Sequence changes in a nanobody against a bacterial multi-ubiquitin domain-containing protein

Target, a bacterial multi-ubiquitin domain-containing protein: MSENEKHPERLHIFVNRRRFDEGDGVKPEMTGREIAALVDTPADNAVIRFDSGPDKREIGIDESVHIKNGQHFLVTRKVVEGGNEPGTNRK

Starting nanobody (the binder, numbered sequentially): QVQLQESGGGLVQAGGSLRLSCKASGIFFGPRRFTWYRQAPGKERELVALITRYGDEITVDSVKGRFTISRDNVQNTVYLEMNNLKPEDTAVYYCNARNIGDEPRYWGQGTQVTVSS

The two are predicted to dock like this:
């Protein structure tokens, strides 16, 4: 049984409720494109928002933001399979 | 058997360039993300750059503008182009492949890059 490896506290964030740290690509300044890359969402189809409080402001795909330890982000897709056709109604 | 094989390391003068290659066999190359890590003597392994299945990239600030990651899905190969090399880039460089969030991870044997001043 492997133990979790102990490390000094690392810069980490949560994207779509999953934890990412510096070993995953987290760094002190990240663009929306880079945040989306953590969860393998193509930049052309990504919407990135802060999700750490009531402010759900969108982060531009090339906008650089300062990463604070423990921040939460939400990445969603602009277009999902089956959901982008005009007039389609899921009932 | 899954194999990742790094190549292209060597001894180079400061300011020089190298291209590292990571050739993958025995895995489905297309759906995976690839990451270059490096480990200098006495230091922890650190991420250098990654490339997603869609070609999106993260490159750490210490090498941004000098190192470029790329992938060739036809040749099943990932590259790290390293320009303007500095002595602090001296390390063993490892290629790593995985699905996002999945185990197992696949590692190569590493390739030594030594940058002399």
């Amino acid at each position: 049984m492997s133990e979790n490896e102990k490390h000094p506290e690392r810069l980490h964030i949560f994207v779509n409720r999953r934890r990412f740290d510096e070993g995953d690509g987290v760094k002190p300044e990240m663009t929306g494109r880079e945040i989306a890359a953590l969860v393998d969402t193509p930049a052309d189809n990504a919407v990135i928002r802060f999700d750490s409080g009531p402010d759900k402001r969108e982060i531009g795909i090339d906008e650089s933001v300062h990463i604070k330890n423990g921040q939460h982000f939400l990445v969603t897709r602009k277009v999902v399979e089956g959901g982008n056709e005009p007039g389609t109604n899921r009932k | 058997q899954v194999q990742l094989q790094e190549s292209g390391g060597g001894l180079v003068q400061a300011g020089g360039s190298l291209r590292l290659s990571c050739k993958a066999s025995g895995i489905f190359f297309g759906p995976r993300r690839f990451t270059w890590y490096r480990q200098a003597p006495g230091k922890e392994r650190e991420l250098v750059a990654l490339i997603t299945r869609y070609g999106d990239e993260i490159t750490v600030d210490s090498v941004k503008g000098r190192f470029t990651i790329s992938r060739d899905n036809v040749q099943n190969t990932v590259y790290l182009e390293m320009n303007n090399l500095k002595p602090e880039d001296t390390a063993v460089y490892y290629c790593n492949a995985r699905n996002i969030g999945d185990e197992p991870r696949y590692w190569g044997q590493g390739t030594q890059v030594t940058v002399s001043s």

All structures and shifts in binding described here are computed predictions, and none has been checked by measurement.

1. The first mutant carries Arg105Gln in the binder's CDR3, where the arginine makes no lasting contact with the target. It is predicted to bind better and becomes the best design so far. Gln105 also has no steady partner, while binder Arg53 and Ile100 stop packing against target Asp40 and Val39, respectively. The contacts do not explain the gain.

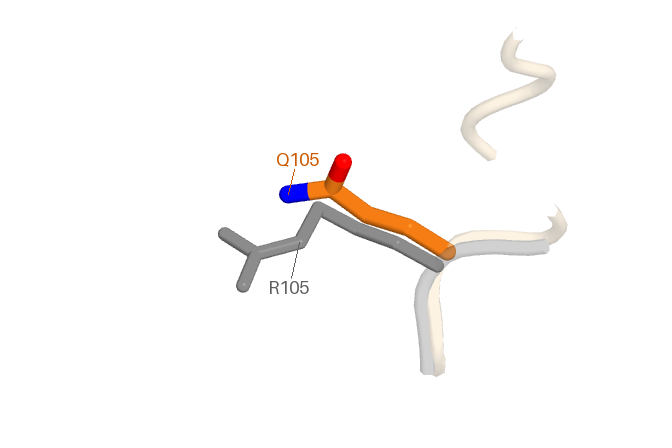
Arg105Gln, with the old side chain gray and the new one orange; target residues, blue in the close-ups, are too distant to appear here. Dashes in these pictures mark polar contacts in a single prediction; a bond that most other predictions lack is treated as absent in the text.

2. Arg98Ile replaces a CDR3 arginine that grazes target Asp24. The calculation disfavors the change, and it is dropped. Ile98 has no stable target contact, and a hydrophobic, branched side chain may suit the surroundings of this carboxylate less well than a polar one.

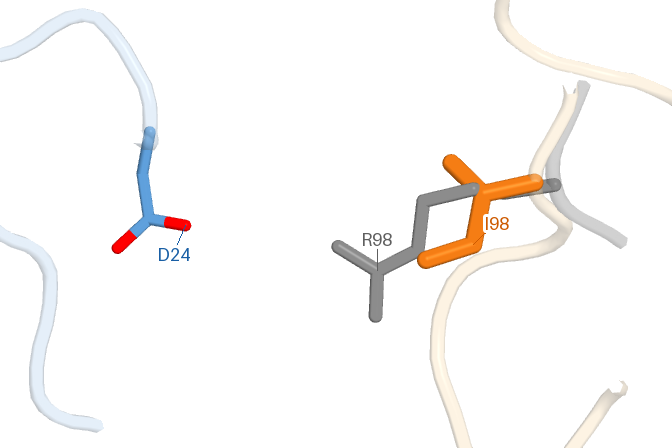
Arg98Ile beside target Asp24.

3. Leu50Phe, Tyr54Arg and Asp56Asn alter CDR2 together. Leu50 lightly touches target Asp24 and Gly25, Tyr54 rests on target Asp40 and Pro42, and Asp56 hydrogen-bonds to the backbone of target Ala43. Predicted binding is far worse, and the mutant is discarded. It has no reliable modelled placement, and the loss cannot be assigned to any one change.

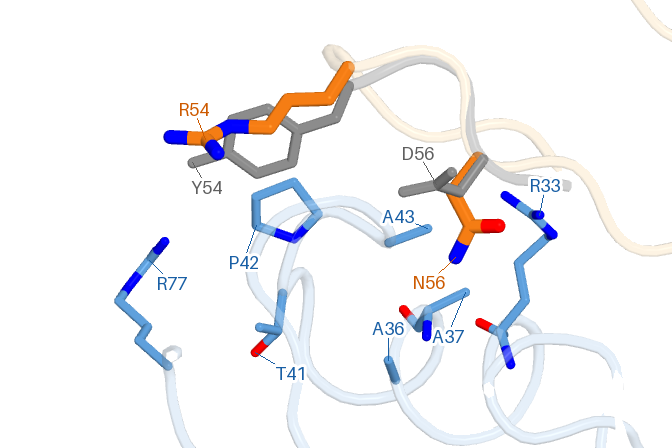
Asp56Asn and Tyr54Arg overlaid on the earlier pose, near target Pro42, Ala43 and Arg77.

4. The next mutant combines Arg33Ile (CDR1), Glu57Ile (CDR2) and Pro104Val (CDR3). Binder Arg33 hydrogen-bonds to the target backbone at Ala37 and Leu38 and forms a salt bridge with target Asp40; Glu57 grazes target Glu34, and Pro104 has no steady partner. Predicted binding is about the same, and the changes are not kept. Ile33 only brushes target Ala37, while the other positions behave as before. The arginine's polar bonds may be dispensable here, unless the other changes offset their loss.

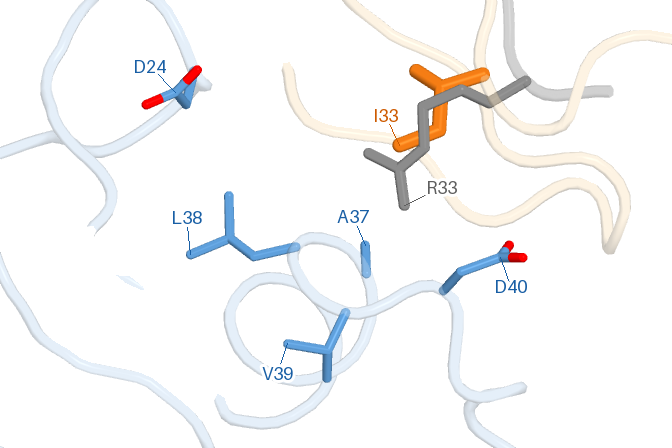
Arg33Ile with target Ala37, Leu38 and Asp40.

5. Tyr54Met exchanges the CDR2 ring lying against target Asp40 and Pro42 for a flexible side chain. The change is strongly disfavored by the calculation, so tyrosine stays. No dependable complex emerges. A flat ring plausibly fits against the target's proline in a way that methionine cannot reproduce.

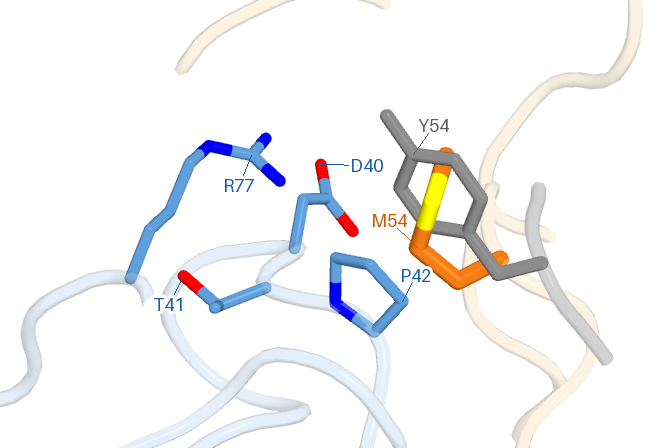
Tyr54Met overlaid on the earlier pose, with target Asp40, Thr41 and Pro42.

6. Phe28Ile in CDR1 accompanies Ile100Leu and Gly101Asp in CDR3, all at positions without steady target contacts in the best design so far. This mutant is predicted to bind better, and all three changes are carried forward. Leu100 packs against target Val39 and Asp40, and its backbone hydrogen-bonds to target Arg18. Asp101 grazes that arginine, Ile28 has no regular partner, and binder Arg33 gains packing against target Leu38. A closer fit of CDR3 may underlie the gain, although no change is tested alone.

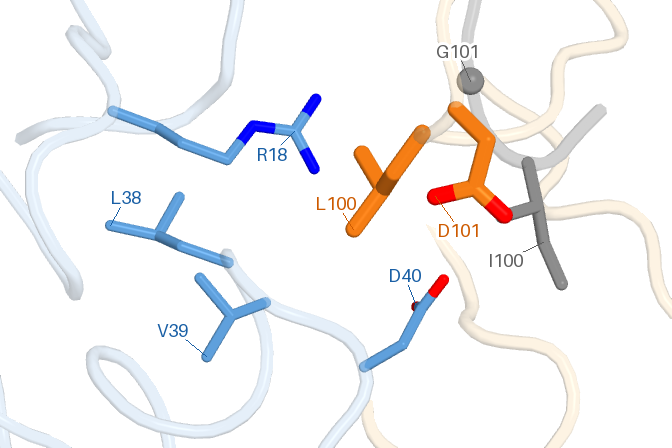
Ile100Leu and Gly101Asp with target Arg18, Val39 and Asp40.

7. Tyr54Phe and Asp56Tyr in CDR2 are joined by Leu100Arg in CDR3. On the target, the tyrosine contacts Asp40 and Pro42, the aspartate Ala43, and the leucine Arg18, Val39 and Asp40. The mutant is predicted to bind far worse and is set aside. Its contacts are uncertain; the missing hydroxyl at binder position 54, the bulk at 56 or the charge at 100 could each contribute.

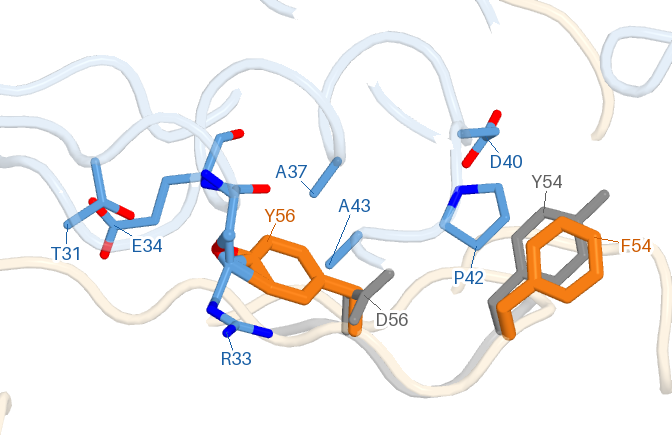
Asp56Tyr and Tyr54Phe near target Asp40, Pro42 and Ala43.

8. Arg32Tyr changes a CDR1 residue with no persistent target contact. The calculation shows no clear preference, and arginine is retained. Tyr32 does not engage the target either, which probably explains the tolerance.

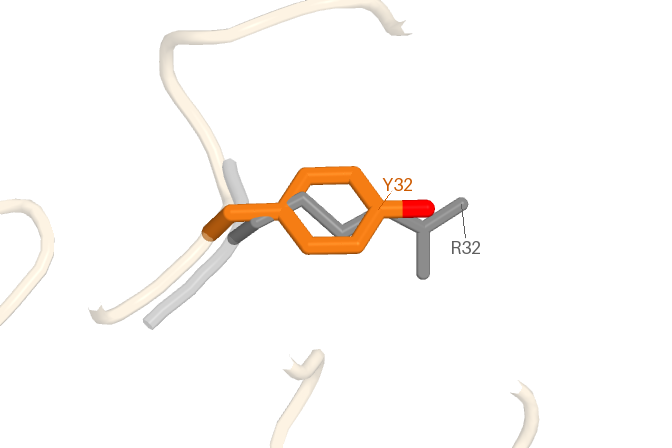
Arg32Tyr, with no target residue near enough to draw.

9. This mutant carries Thr52Ala and Ile58Tyr in CDR2 and Asp101Tyr in CDR3. Thr52 sits against target Ala37, Ile58 lies across target Gly25, Lys27, Glu34, Ala37 and Leu38, and Asp101 brushes target Arg18. The calculation strongly disfavors the combination, which is dropped. No trustworthy arrangement is found. Crowding by Tyr58 is one possible cause, but its effect is not isolated.

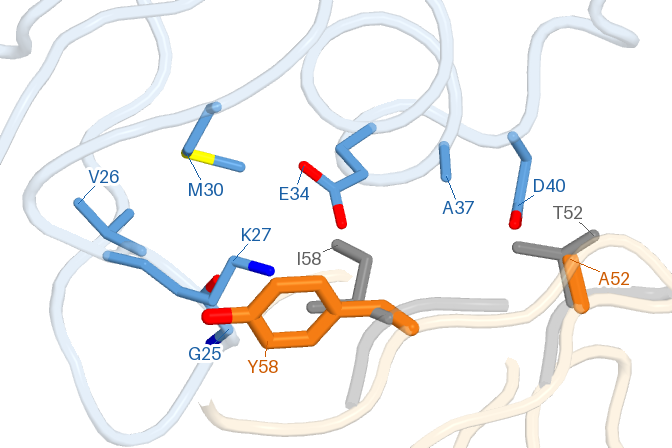
Ile58Tyr and Thr52Ala overlaid on the earlier pose, with target Gly25, Lys27, Glu34 and Ala37.

10. Ile58Arg alters only the CDR2 isoleucine that spans target Gly25, Lys27, Glu34, Ala37 and Leu38. Much worse binding is predicted, and isoleucine stays. The mutant cannot be placed with confidence. A long, charged side chain is probably a poor match for a patch whose glycine, alanine and leucine invite compact nonpolar packing.

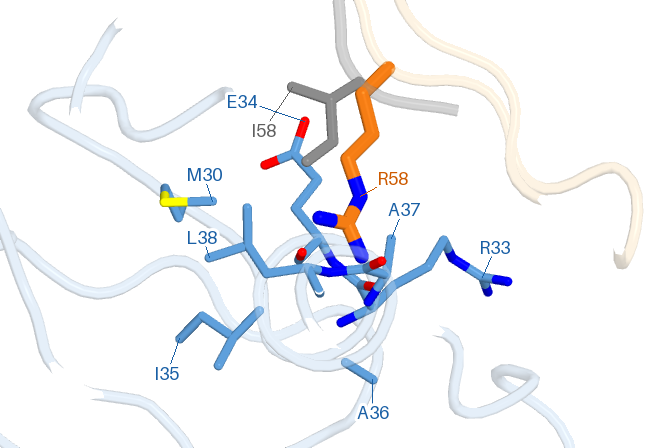
Ile58Arg overlaid on the earlier pose, with target Glu34, Ala37 and Leu38.

11. Thr59Tyr replaces a CDR2 residue whose backbone hydrogen-bonds to target Lys27. Predicted binding is essentially unchanged, and the change is not adopted. Tyr59 keeps the bond, although binder Ile58 no longer packs against that lysine. A main-chain contact presumably depends little on the side chain.

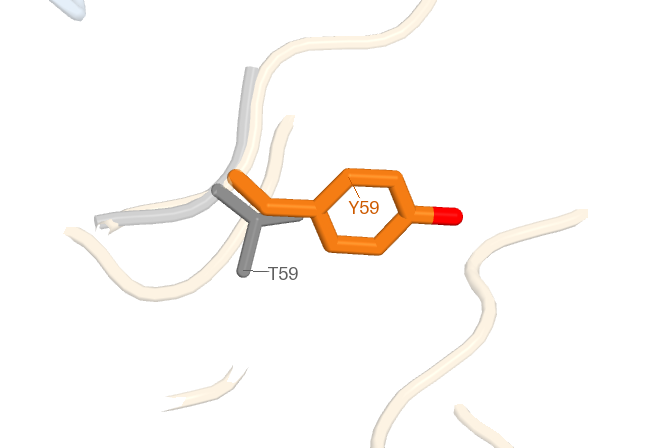
Thr59Tyr, with no target residue within drawing distance.

12. Ile58Leu moves a branch in the CDR2 side chain that meets target Gly25, Lys27, Glu34, Ala37 and Leu38. The mutant is predicted to bind worse and is not kept. Leu58 retains packing only with target Gly25 and Glu34, and a salt bridge gained between binder framework Glu44 and target Arg10 does not compensate. Since the two side chains are similarly hydrophobic, shape appears to matter here.

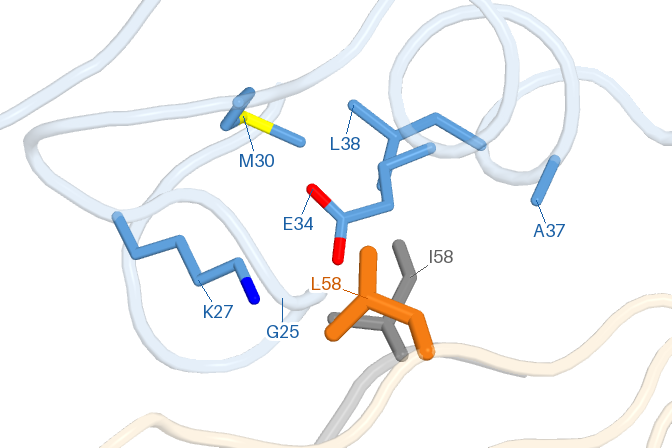
Ile58Leu with target Gly25, Lys27, Glu34, Ala37 and Leu38.

13. Arg53Lys preserves the charge of a CDR2 residue in marginal contact with target Asp40. The calculation rates the two designs about equally, so arginine remains. Lys53 makes the same light contact, while binder Arg33 loses its packing against target Leu38. Either basic residue seems acceptable at this peripheral site.

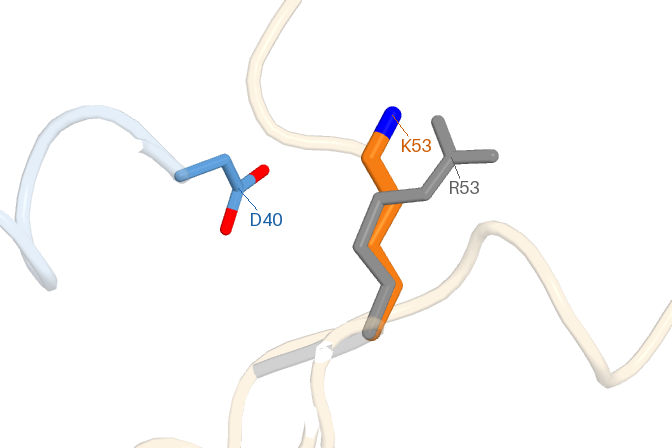
Arg53Lys beside target Asp40.

14. Arg33Ile in CDR1 is combined with Asp102Leu and Pro104Val in CDR3. Binder Arg33 bonds to target Ala37, Leu38 and Asp40, whereas the other two residues lack steady contacts. This set is disfavored by the calculation and discarded. Ile33 packs against target Asp40 without the polar bonds, and Leu102 and Val104 remain unengaged. Binder Arg53 gains packing and a salt bridge with target Asp40, while binder Leu100 loses its packing there. Because Arg33Ile and Pro104Val are tolerated in mutant 4, the loss may reflect Asp102Leu or the different surrounding sequence.

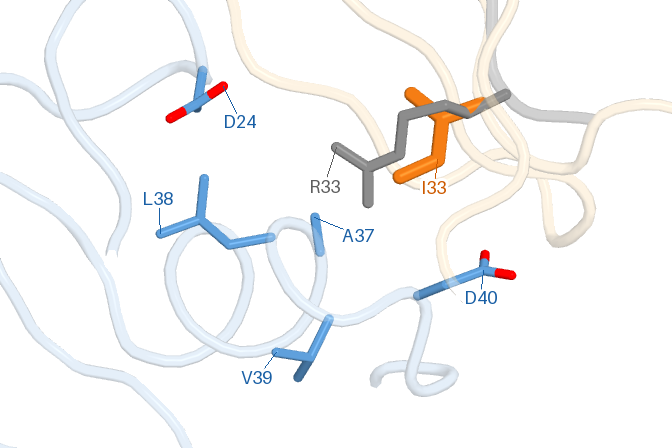
Arg33Ile with target Asp24, Ala37, Leu38 and Asp40.

15. Arg98His changes the CDR3 arginine, which forms a salt bridge with target Asp24 in the best design so far. The mutant is predicted to bind about as well and is not adopted. His98 has no lasting target contact, and binder Glu44 gains a salt bridge with target Arg10. Taken with mutant 2, this suggests that polarity at position 98 may matter more than the bridge itself.

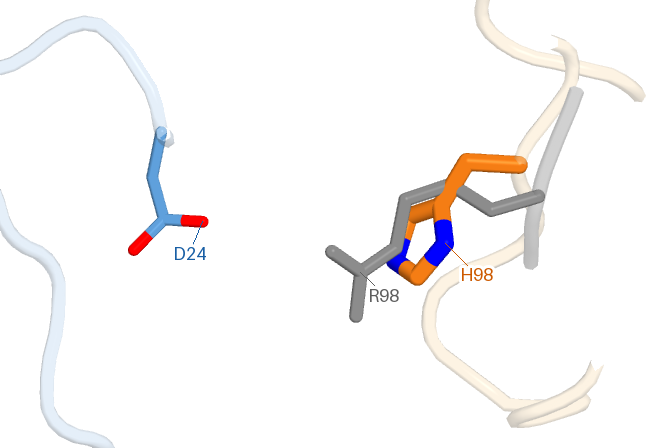
Arg98His beside target Asp24.

16. Thr52Tyr enlarges the CDR2 residue that rests on target Ala37. The calculation predicts far worse binding, and threonine is kept. Tyr52 hydrogen-bonds to the backbone of target Asp24 and packs against target Ala37 and Leu38, but the nanobody shifts. Binder Leu50, Arg53 and Asp56 gain packing with target Asp24, Asp40 and Arg33, respectively. In the binder's framework, Tyr37 loses its hydrogen bond to target Gly23, and Leu47 leaves target Asp24 and Gly25. The large ring probably makes its own contacts at the expense of the wider fit.

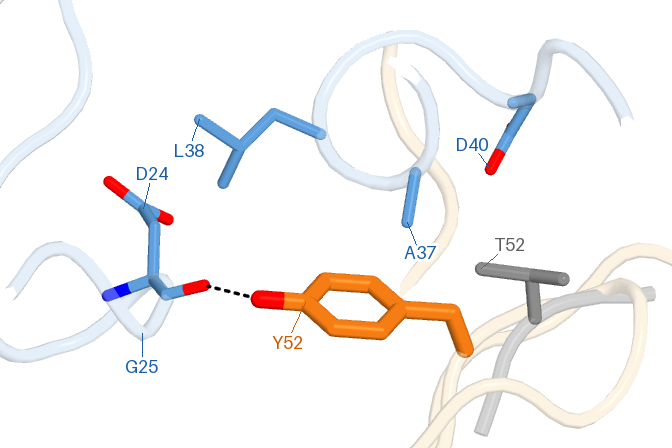
Thr52Tyr with target Asp24, Ala37 and Leu38.

17. Tyr54His substitutes a smaller ring for the CDR2 tyrosine on target Asp40 and Pro42. Little difference in binding is predicted, and tyrosine stays. His54 still lies against the proline and hydrogen-bonds to the backbone of target Asp40, while binder Arg33 stops packing against target Leu38. The contrast with methionine suggests that a flat ring bearing a polar group suits this site.

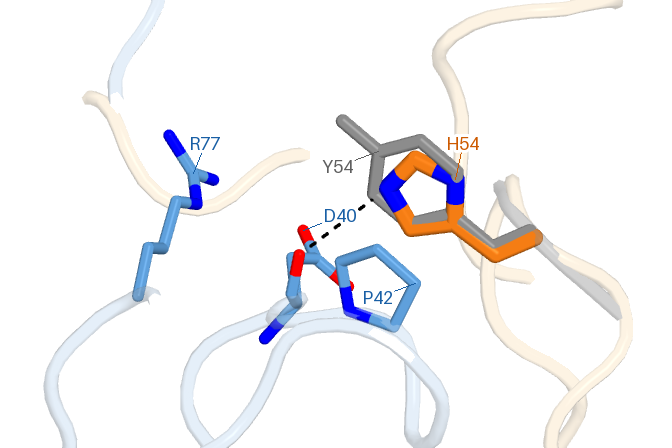
Tyr54His with target Asp40, Pro42 and Arg77.

18. Leu50Arg and Arg53Gln in CDR2 come with Leu100Ser in CDR3. Leu50 grazes target Asp24 and Gly25, Arg53 brushes target Asp40, and Leu100 engages target Arg18, Val39 and Asp40. The mutant is heavily disfavored by the calculation and is dropped. Its position on the target is unresolved. A partly buried charge at binder position 50 or lost packing at 100 could be responsible, but the effects cannot be separated.

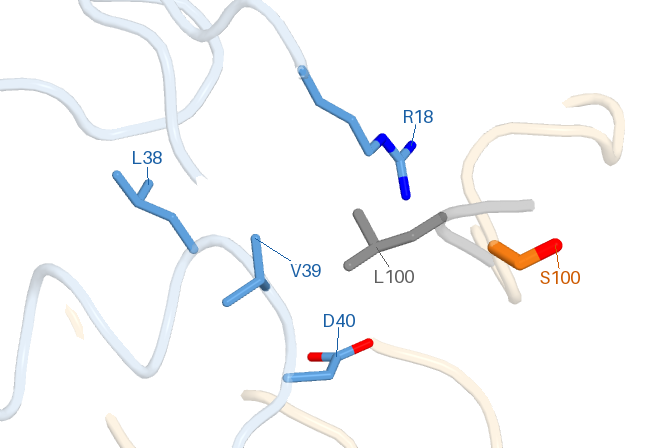
Leu100Ser overlaid on the earlier pose, with target Arg18, Val39 and Asp40.

The best design overall is mutant 6, which carries Phe28Ile, Ile100Leu, Gly101Asp and Arg105Gln. It is predicted to bind better than the starting nanobody, and its interface is modelled with confidence.

Final sequence: QVQLQESGGGLVQAGGSLRLSCKASGIIFGPRRFTWYRQAPGKERELVALITRYGDEITVDSVKGRFTISRDNVQNTVYLEMNNLKPEDTAVYYCNARNLDDEPQYWGQGTQVTVSS

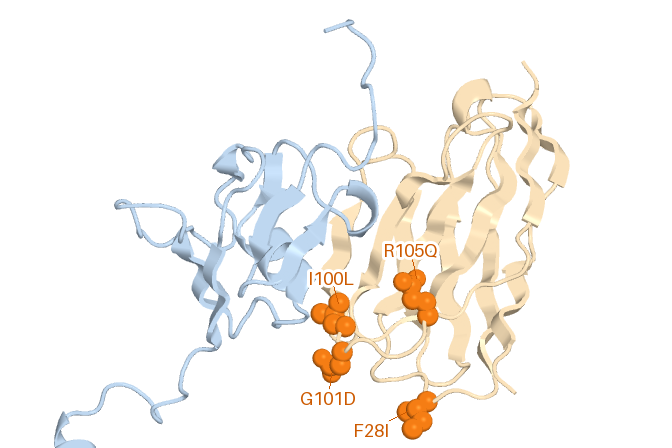
The final complex, with the target pale blue, the binder pale orange and the side chains that differ from the start as orange spheres.

Against this target, the predictions favor a closely fitted CDR2: isoleucine at binder position 58 on the patch around target Ala37 and Leu38, a small residue such as threonine at 52, and tyrosine or histidine at 54 against target Pro42. In CDR3 they favor Leu100 against target Val39 and Asp40, though its benefit is seen only together with Ile28 and Asp101. Binder Arg33 and Asp56 hydrogen-bond to the target backbone, but neither is changed alone. Framework Tyr37, Leu47 and Asp61, which are never varied, contact the target between Gly23 and Lys27.

The calculation tolerates the single changes tried at binder positions 32, 53 and 59, as well as histidine at 98. It argues against a bulky ring at 52, methionine at 54, a hydrophobic replacement such as isoleucine at 98, and a charged or differently branched side chain at 58.